Designing a minibinder against a helix-turn-helix transcriptional regulator

The target is a helix-turn-helix transcriptional regulator from Actinotignum urinale.

Target sequence: MSAILTDDFKAKINSLGITQLAVAKMMGITPQQFNQIWNGNAQPSTTFIVKAIQAGLGENFSDIAEARAEESQQQK

Starting binder sequence: SSEEEAEEIKEKIAEKMEKILREEGNDKEFLKGIFEIAARRVEELLEEGTPESFEIINAILKYLVKLLKRIEELEAEA

A model of the two together, with the target as the first chain:
């Protein structure tokens, strides 16, 4: 099973009107790690979710990420 | 009931985490170890994927935020 960022979380980030670099700095992670997770090339770790909550970008796990069965995440 | 069991687990987590912060809150390396253990438990609960497991996950996350904040404070004081 894998996890991905929710559409609601991505929409929230986009609504801030700031760069992904700035969001990564807010969260205290590298821009490279943020970009990997954003594009679905890496899973959001528990640490990522904790840092997002700490930065005020969500309150609960489901505000930030959702678990996906590998089957439902398969490329077409 | 599974809802009552989840509430008991959440209360137990809160008690343990509050005790850790109260009694070991100045031991940075210990708190880092606790963070890693608790983060692993979140990952294990994600594999279950039930509503009850997410209730427990959210309770753990609340305390991981507190742990991370405390760890960062100790690092800044070093």
């Amino acid at each position: 099973m894998s996890a991905i960022l929710t559409d609601d979380f991505k929409a929230k980030i986009n609504s801030l009107g700031i760069t992904q670099l700035a969001v990564a700095k807010m969260m205290g992670i590298t821009p490279q790690q943020f970009n990997q997770i954003w594009n679905g090339n890496a899973q959001p770790s528990t640490t990522f979710i904790v840092k997002a909550i700490q930065a005020g970008l969500g309150e609960n796990f489901s505000d930030i990420a959702e678990a996906r069965a590998e089957e439902s995440q398969q490329q077409k | 009931s599974s809802e009552e069991e989840a509430e008991e687990i959440k209360e137990k987590i809160a008690e343990k985490m509050e005790k850790i912060l109260r009694e070991e809150g100045n031991d940075k390396e210990f708190l880092k170890g606790i963070f890693e253990i608790a983060a692993r438990r979140v990952e294990e609960l994600l594999e279950e994927g039930t509503p009850e497991s997410f209730e427990i996950i959210n309770a753990i996350l609340k305390y991981l935020v507190k742990l991370l904040k405390r760890i960062e404070e100790l690092e800044a004081e070093a």

All structures and outcomes here are computed predictions, and none is an experimental measurement.

1. Is binding to the target worse or better with L68F? In the binder's third helix, L68 rests against the target's helical residues V50, K51 and Q54. Prediction: Much worse than the starting design. F68 touches the same residues, so the contacts alone do not explain the drop. A broad, rigid ring may fit this surface less comfortably than leucine does.

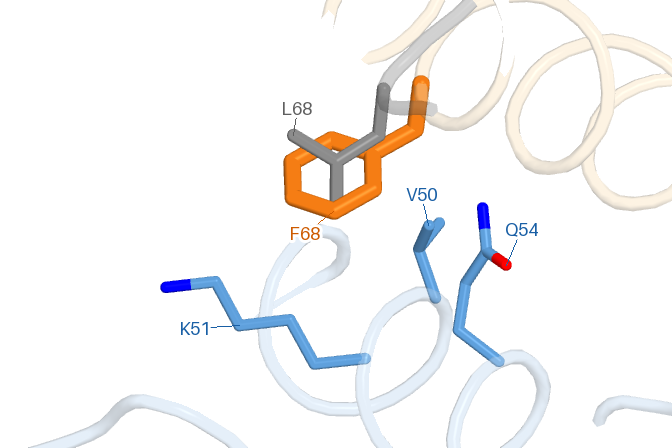
L68F beside target V50, K51 and Q54, with the old side chain in gray, the new one in orange and target residues in blue. Throughout, dashed lines are the polar contacts of just the one model drawn; the description keeps to bonds found in a majority of the models.

2. What does E47N/L64I do to target engagement? Binder E47, in the second helix, only grazes target M1, while L64, in the third, lies against target V50. Prediction: Probably far weaker engagement. The candidate cannot be placed on the target with confidence. Isoleucine branches next to the backbone and may pack poorly here, though either change could be responsible.

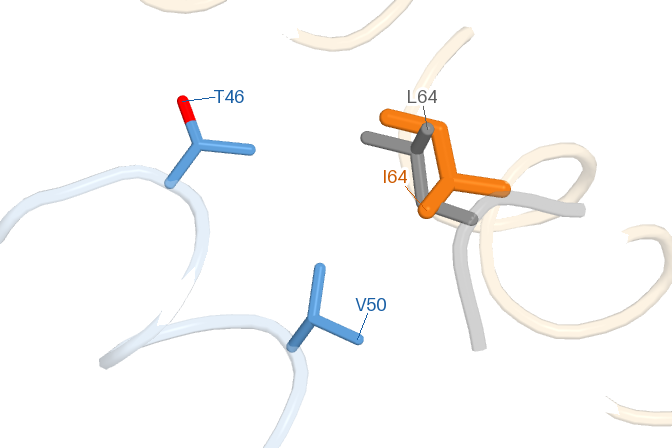
L64I with target T46 and V50.

3. Is E47F/L61V likely to make the binder stickier? Binder E47 brushes target M1, and L61, in the third helix, nestles among target I49, I53 and F61. Prediction: No, likely less sticky. F47 settles against M1, and binder L46 picks up target A67, but V61 reaches only target F61. The shorter valine probably leaves the hydrophobic patch underfilled, at a cost the new contacts do not repay.

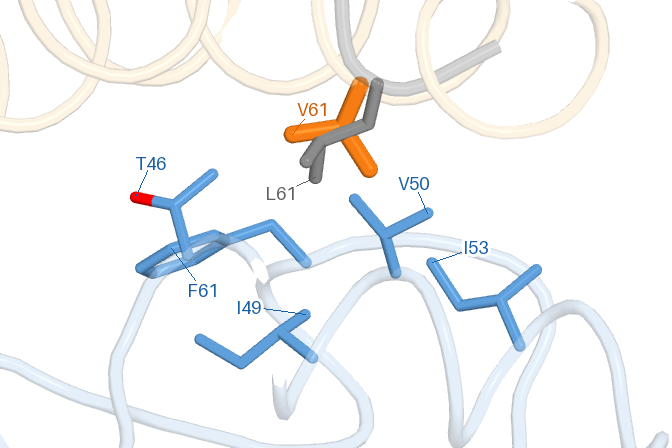
L61V with target T46, I49, V50, I53 and F61.

4. Does binding get worse or better with E43A/I57M? From the binder's second helix, E43 hydrogen-bonds to target T46, including its backbone. In the third helix, I57 leans on target F61. Prediction: Worse. M57 still meets F61, but A43 hardly reaches T46. Alanine's side chain cannot form hydrogen bonds, which is the likelier cause, although the methionine may contribute.

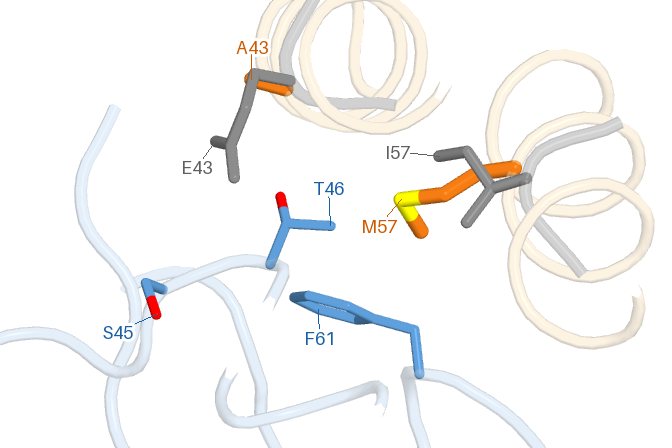
E43A/I57M with target S45, T46 and F61.

5. What is the consequence of F35L/L61G for engagement? Binder F35, in the second helix, covers target V50, and L61 contacts target I49, I53 and F61. Prediction: Probably much weaker engagement. No reliable bound arrangement emerges. Glycine removes the side chain from the hydrophobic patch and tends to destabilize helices, while leucine offers V50 less surface than phenylalanine. Either could undermine the interface.

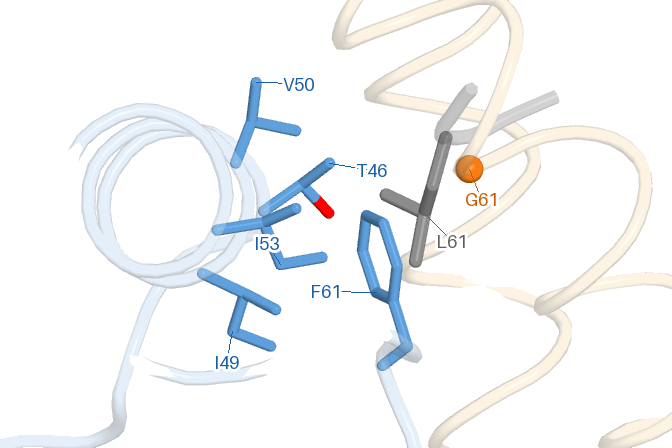
L61G with target T46, I49, V50, I53 and F61.

6. Should L64M/L68F make the binder stickier? Binder L64 and L68, a helical turn apart, both touch target V50, and L68 also meets K51 and Q54. Prediction: No, likely less sticky. M64 contacts target T46 as well as V50, and F68 keeps the leucine's partners, but binder E43 loses its hydrogen bond to the T46 backbone. The decline is milder than with L68F alone, so flexible methionine may partly accommodate the ring.

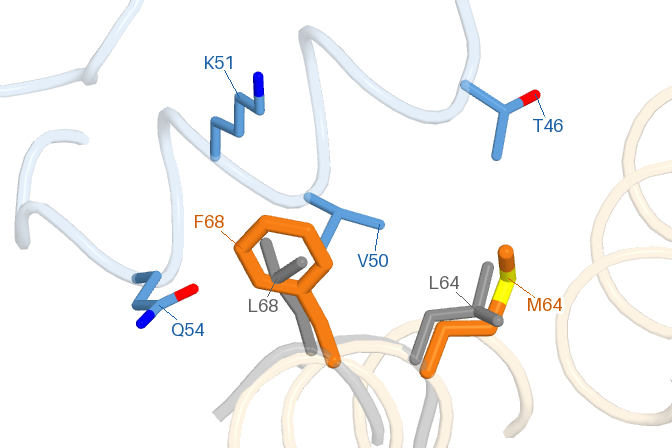
L64M/L68F with target T46, V50, K51 and Q54.

7. Is binding worse or better with K69R? In the binder's third helix, K69 makes only glancing contact with target Q54. Prediction: Neither; about unchanged. R69 is just as loosely associated with Q54. Exchanging one long, positive side chain for another seems to add nothing here, and the starting sequence remains the best design so far.

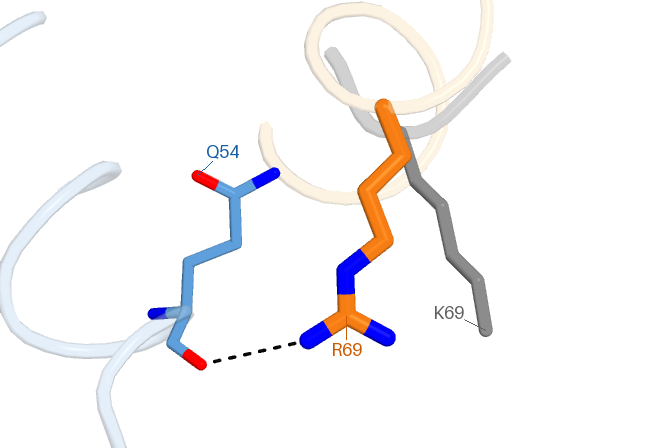
K69R with target Q54.

8. How does I13T/E43D affect engagement? Binder I13, in the first helix, has no lasting contact with the target, whereas E43 hydrogen-bonds to target T46, backbone included. Prediction: Probably weaker engagement. T13 also stays clear of the target. D43 keeps a hydrogen bond to T46 but loses the backbone interaction, plausibly because aspartate is shorter. Threonine could also unsettle the binder's own fold.

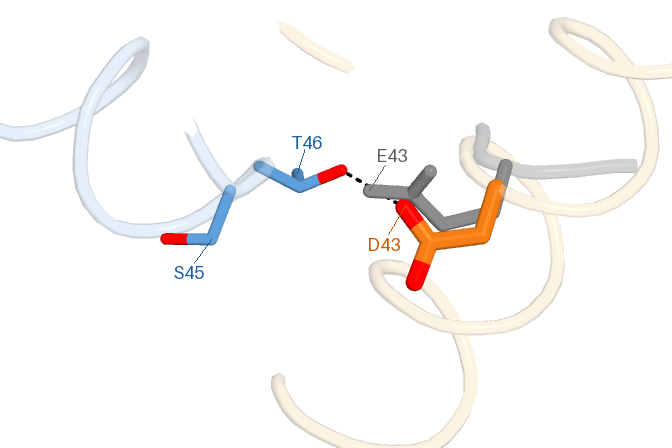
E43D with target S45 and T46.

9. Is E72Q likely to make the binder stickier? Toward the end of the binder's third helix, E72 forms a hydrogen bond with target Q54. Prediction: Yes, likely stickier. Q72 keeps that bond, so no new contact accounts for the gain. A neutral amide can both donate and accept hydrogen bonds and costs less to shield from water, which may suit Q54. E72Q is carried forward into the best design so far.

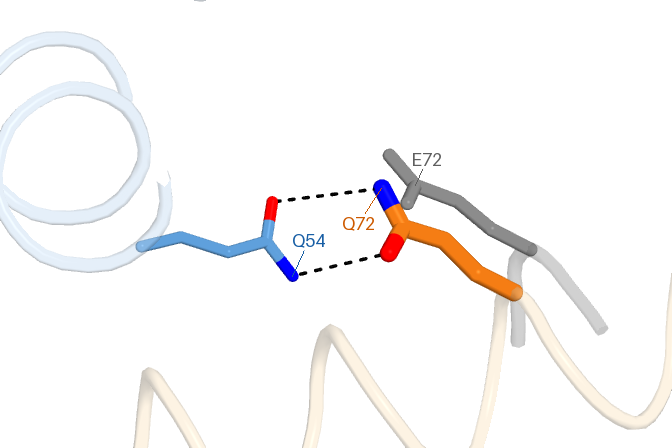
E72Q with target Q54.

10. Is binding worse or better with L46V/E47Y? In the best design so far, these neighbors in the binder's second helix both touch the target: L46 sits against F61, and E47 now rests on M1. Prediction: Better. V46 retains F61, while Y47 makes no persistent target contact. The contacts offer no clear explanation, and the gain cannot be assigned to either change. Both are kept, alongside Q72.

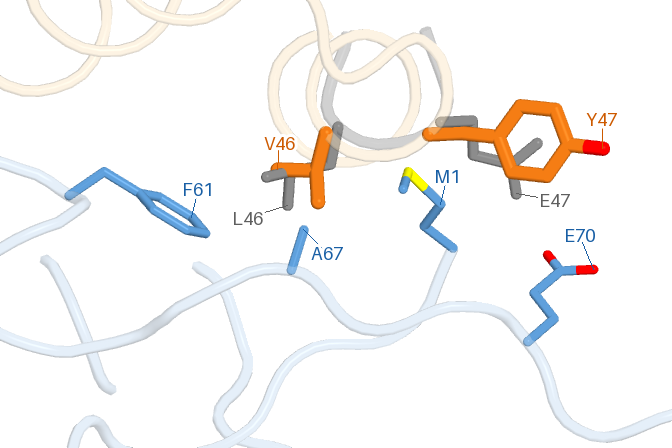
L46V/E47Y with target M1, F61, A67 and E70.

11. What does E43S/L68F mean for engagement? Binder E43 hydrogen-bonds to target T46 and its backbone, and L68 lies across target V50, K51 and Q54. Prediction: Probably far weaker engagement than the best design so far. S43 scarcely touches T46, F68 keeps the same neighbors, and binder L61 loses target I53. Serine seems too short to replace glutamate, and the ring may nudge the third helix out of place.

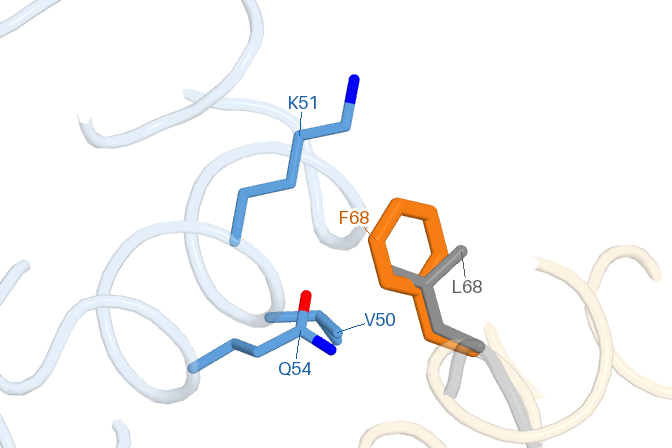
L68F with target V50, K51 and Q54.

12. Is the binder likely to be stickier with A39H/N58M? Binder A39, in the second helix, sits against target T46. N58, in the third, touches the target's loop residue N60 and hydrogen-bonds to the backbone of target F61. Prediction: No, likely far less sticky. The model finds no dependable way to seat this candidate. Histidine may crowd T46, and methionine cannot reproduce asparagine's hydrogen bond, but their effects are not separated.

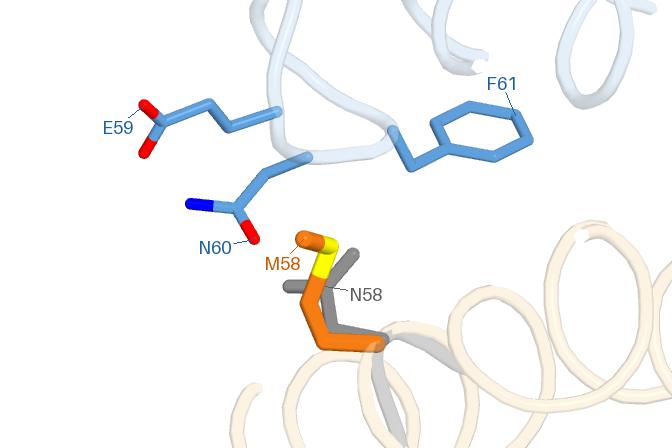
N58M, laid onto the earlier design's pose, with target E59, N60 and F61.

13. Does binding turn out worse or better with I57V/K69N? Along the binder's third helix, I57 contacts target F61, while K69 only skims target Q54. Prediction: Better. V57 maintains the F61 contact, and N69 forms a hydrogen bond to Q54. A short amide may meet Q54 more readily than lysine or arginine, though the valine could share the credit. Both changes join the best design so far.

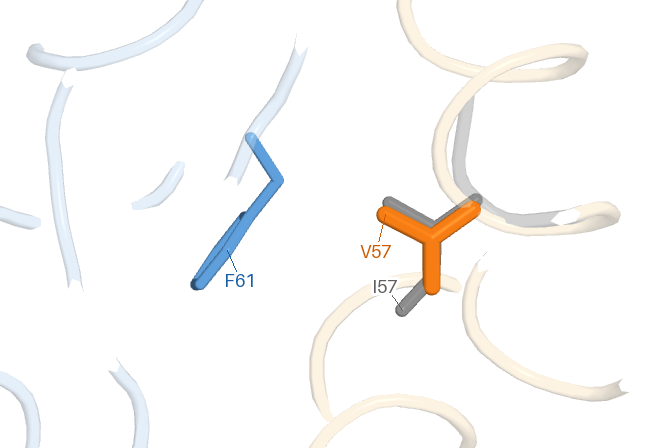
I57V with target F61.

14. What is the consequence of E11R for engagement? E11 lies in the binder's first helix and has no sustained contact with the target. Prediction: Probably no real change in engagement. R11 does not engage the target either, which likely explains why reversing the charge matters so little. The change is not kept.

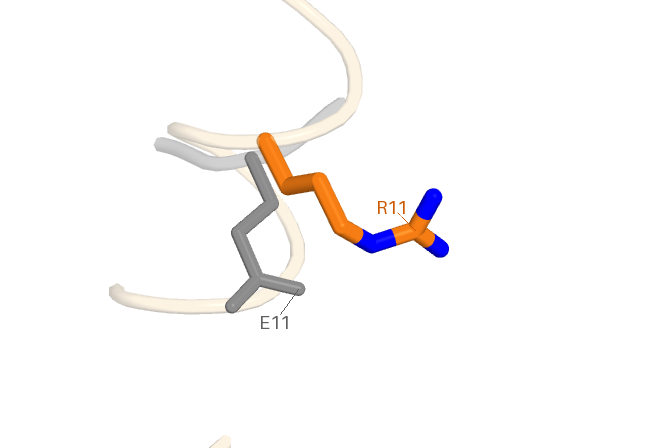
E11R, with no target residue close enough to be drawn.

15. Is N58D likely to make the binder stickier? Binder N58 rests on target N60 and hydrogen-bonds to the backbone of target F61. Prediction: No, likely about the same. D58 preserves these interactions. Aspartate resembles asparagine in size and also accepts hydrogen bonds, suggesting that shape and polarity matter more here than charge. N58 stays.

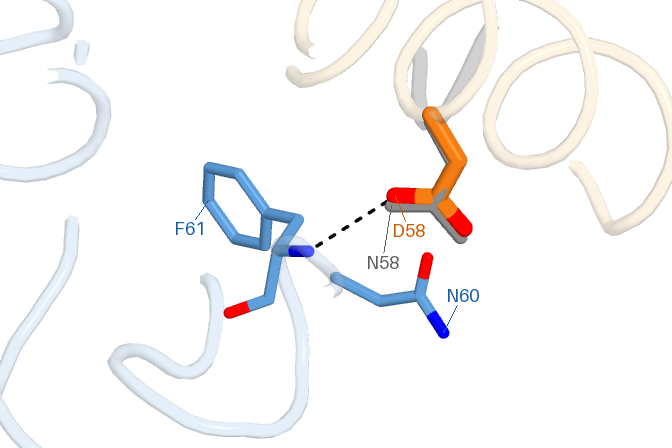
N58D with target N60 and F61.

16. Is binding worse or better with F35L/L64I? Binder F35 and L64 converge on target V50 from the second and third helices. Prediction: Much worse. No trustworthy bound position is found. Both replacements are hydrophobic, so the packing around V50 may depend on exact shape. Each has appeared in another pair with a similar outcome, but neither has been tried alone.

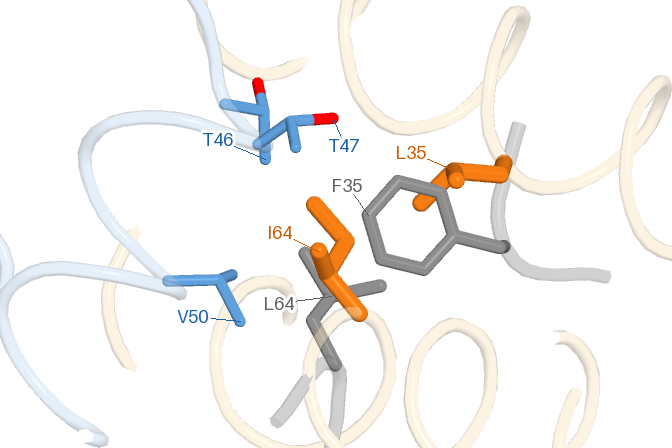
F35L/L64I with target T46, T47 and V50.

The best design overall is candidate 13, which carries L46V/E47Y/I57V/K69N/E72Q. It is predicted to bind far better than the starting design, and its interface is modelled with confidence.

Final binder sequence: SSEEEAEEIKEKIAEKMEKILREEGNDKEFLKGIFEIAARRVEELVYEGTPESFEIVNAILKYLVKLLNRIQELEAEA

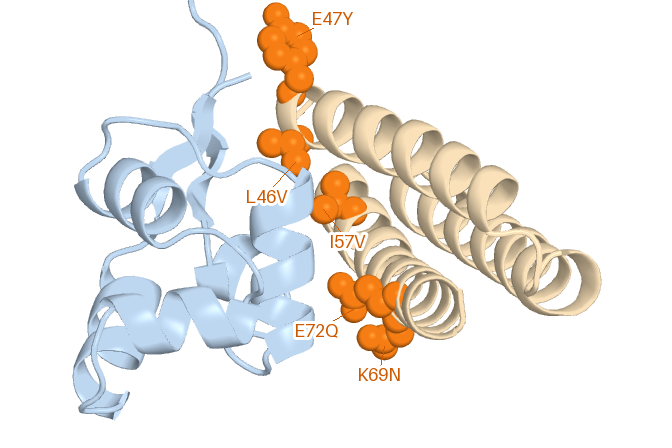
The final complex, with the target in pale blue, the binder in pale orange and side chains that differ from the start as orange spheres.

What does this target want from a binder? The predictions favor a closely fitted hydrophobic face on the second and third helices. Binder L61 reaches target I49, I53 and F61, with V65 against target I53 and Q54. Binder F35, L64 and L68 surround target V50. Binder V46, F54 and V57 gather on target F61, with V46 also touching M1, so valine suffices at 46 and 57. Small A39 and V42 lie against target T46.

Around this face, the predictions favor polar side chains of the right length: glutamate at binder 43 for a hydrogen bond to target T46, asparagine or aspartate at 58 for the backbone of target F61, and the neutral amides N69 and Q72 for target Q54.

The clearest thing to avoid is phenylalanine at binder 68. The predictions also disfavor candidates that shorten 43 or 61, carry F35L or L64I, or combine a bulky 39 with a nonpolar 58, although those lessons all rest on paired changes.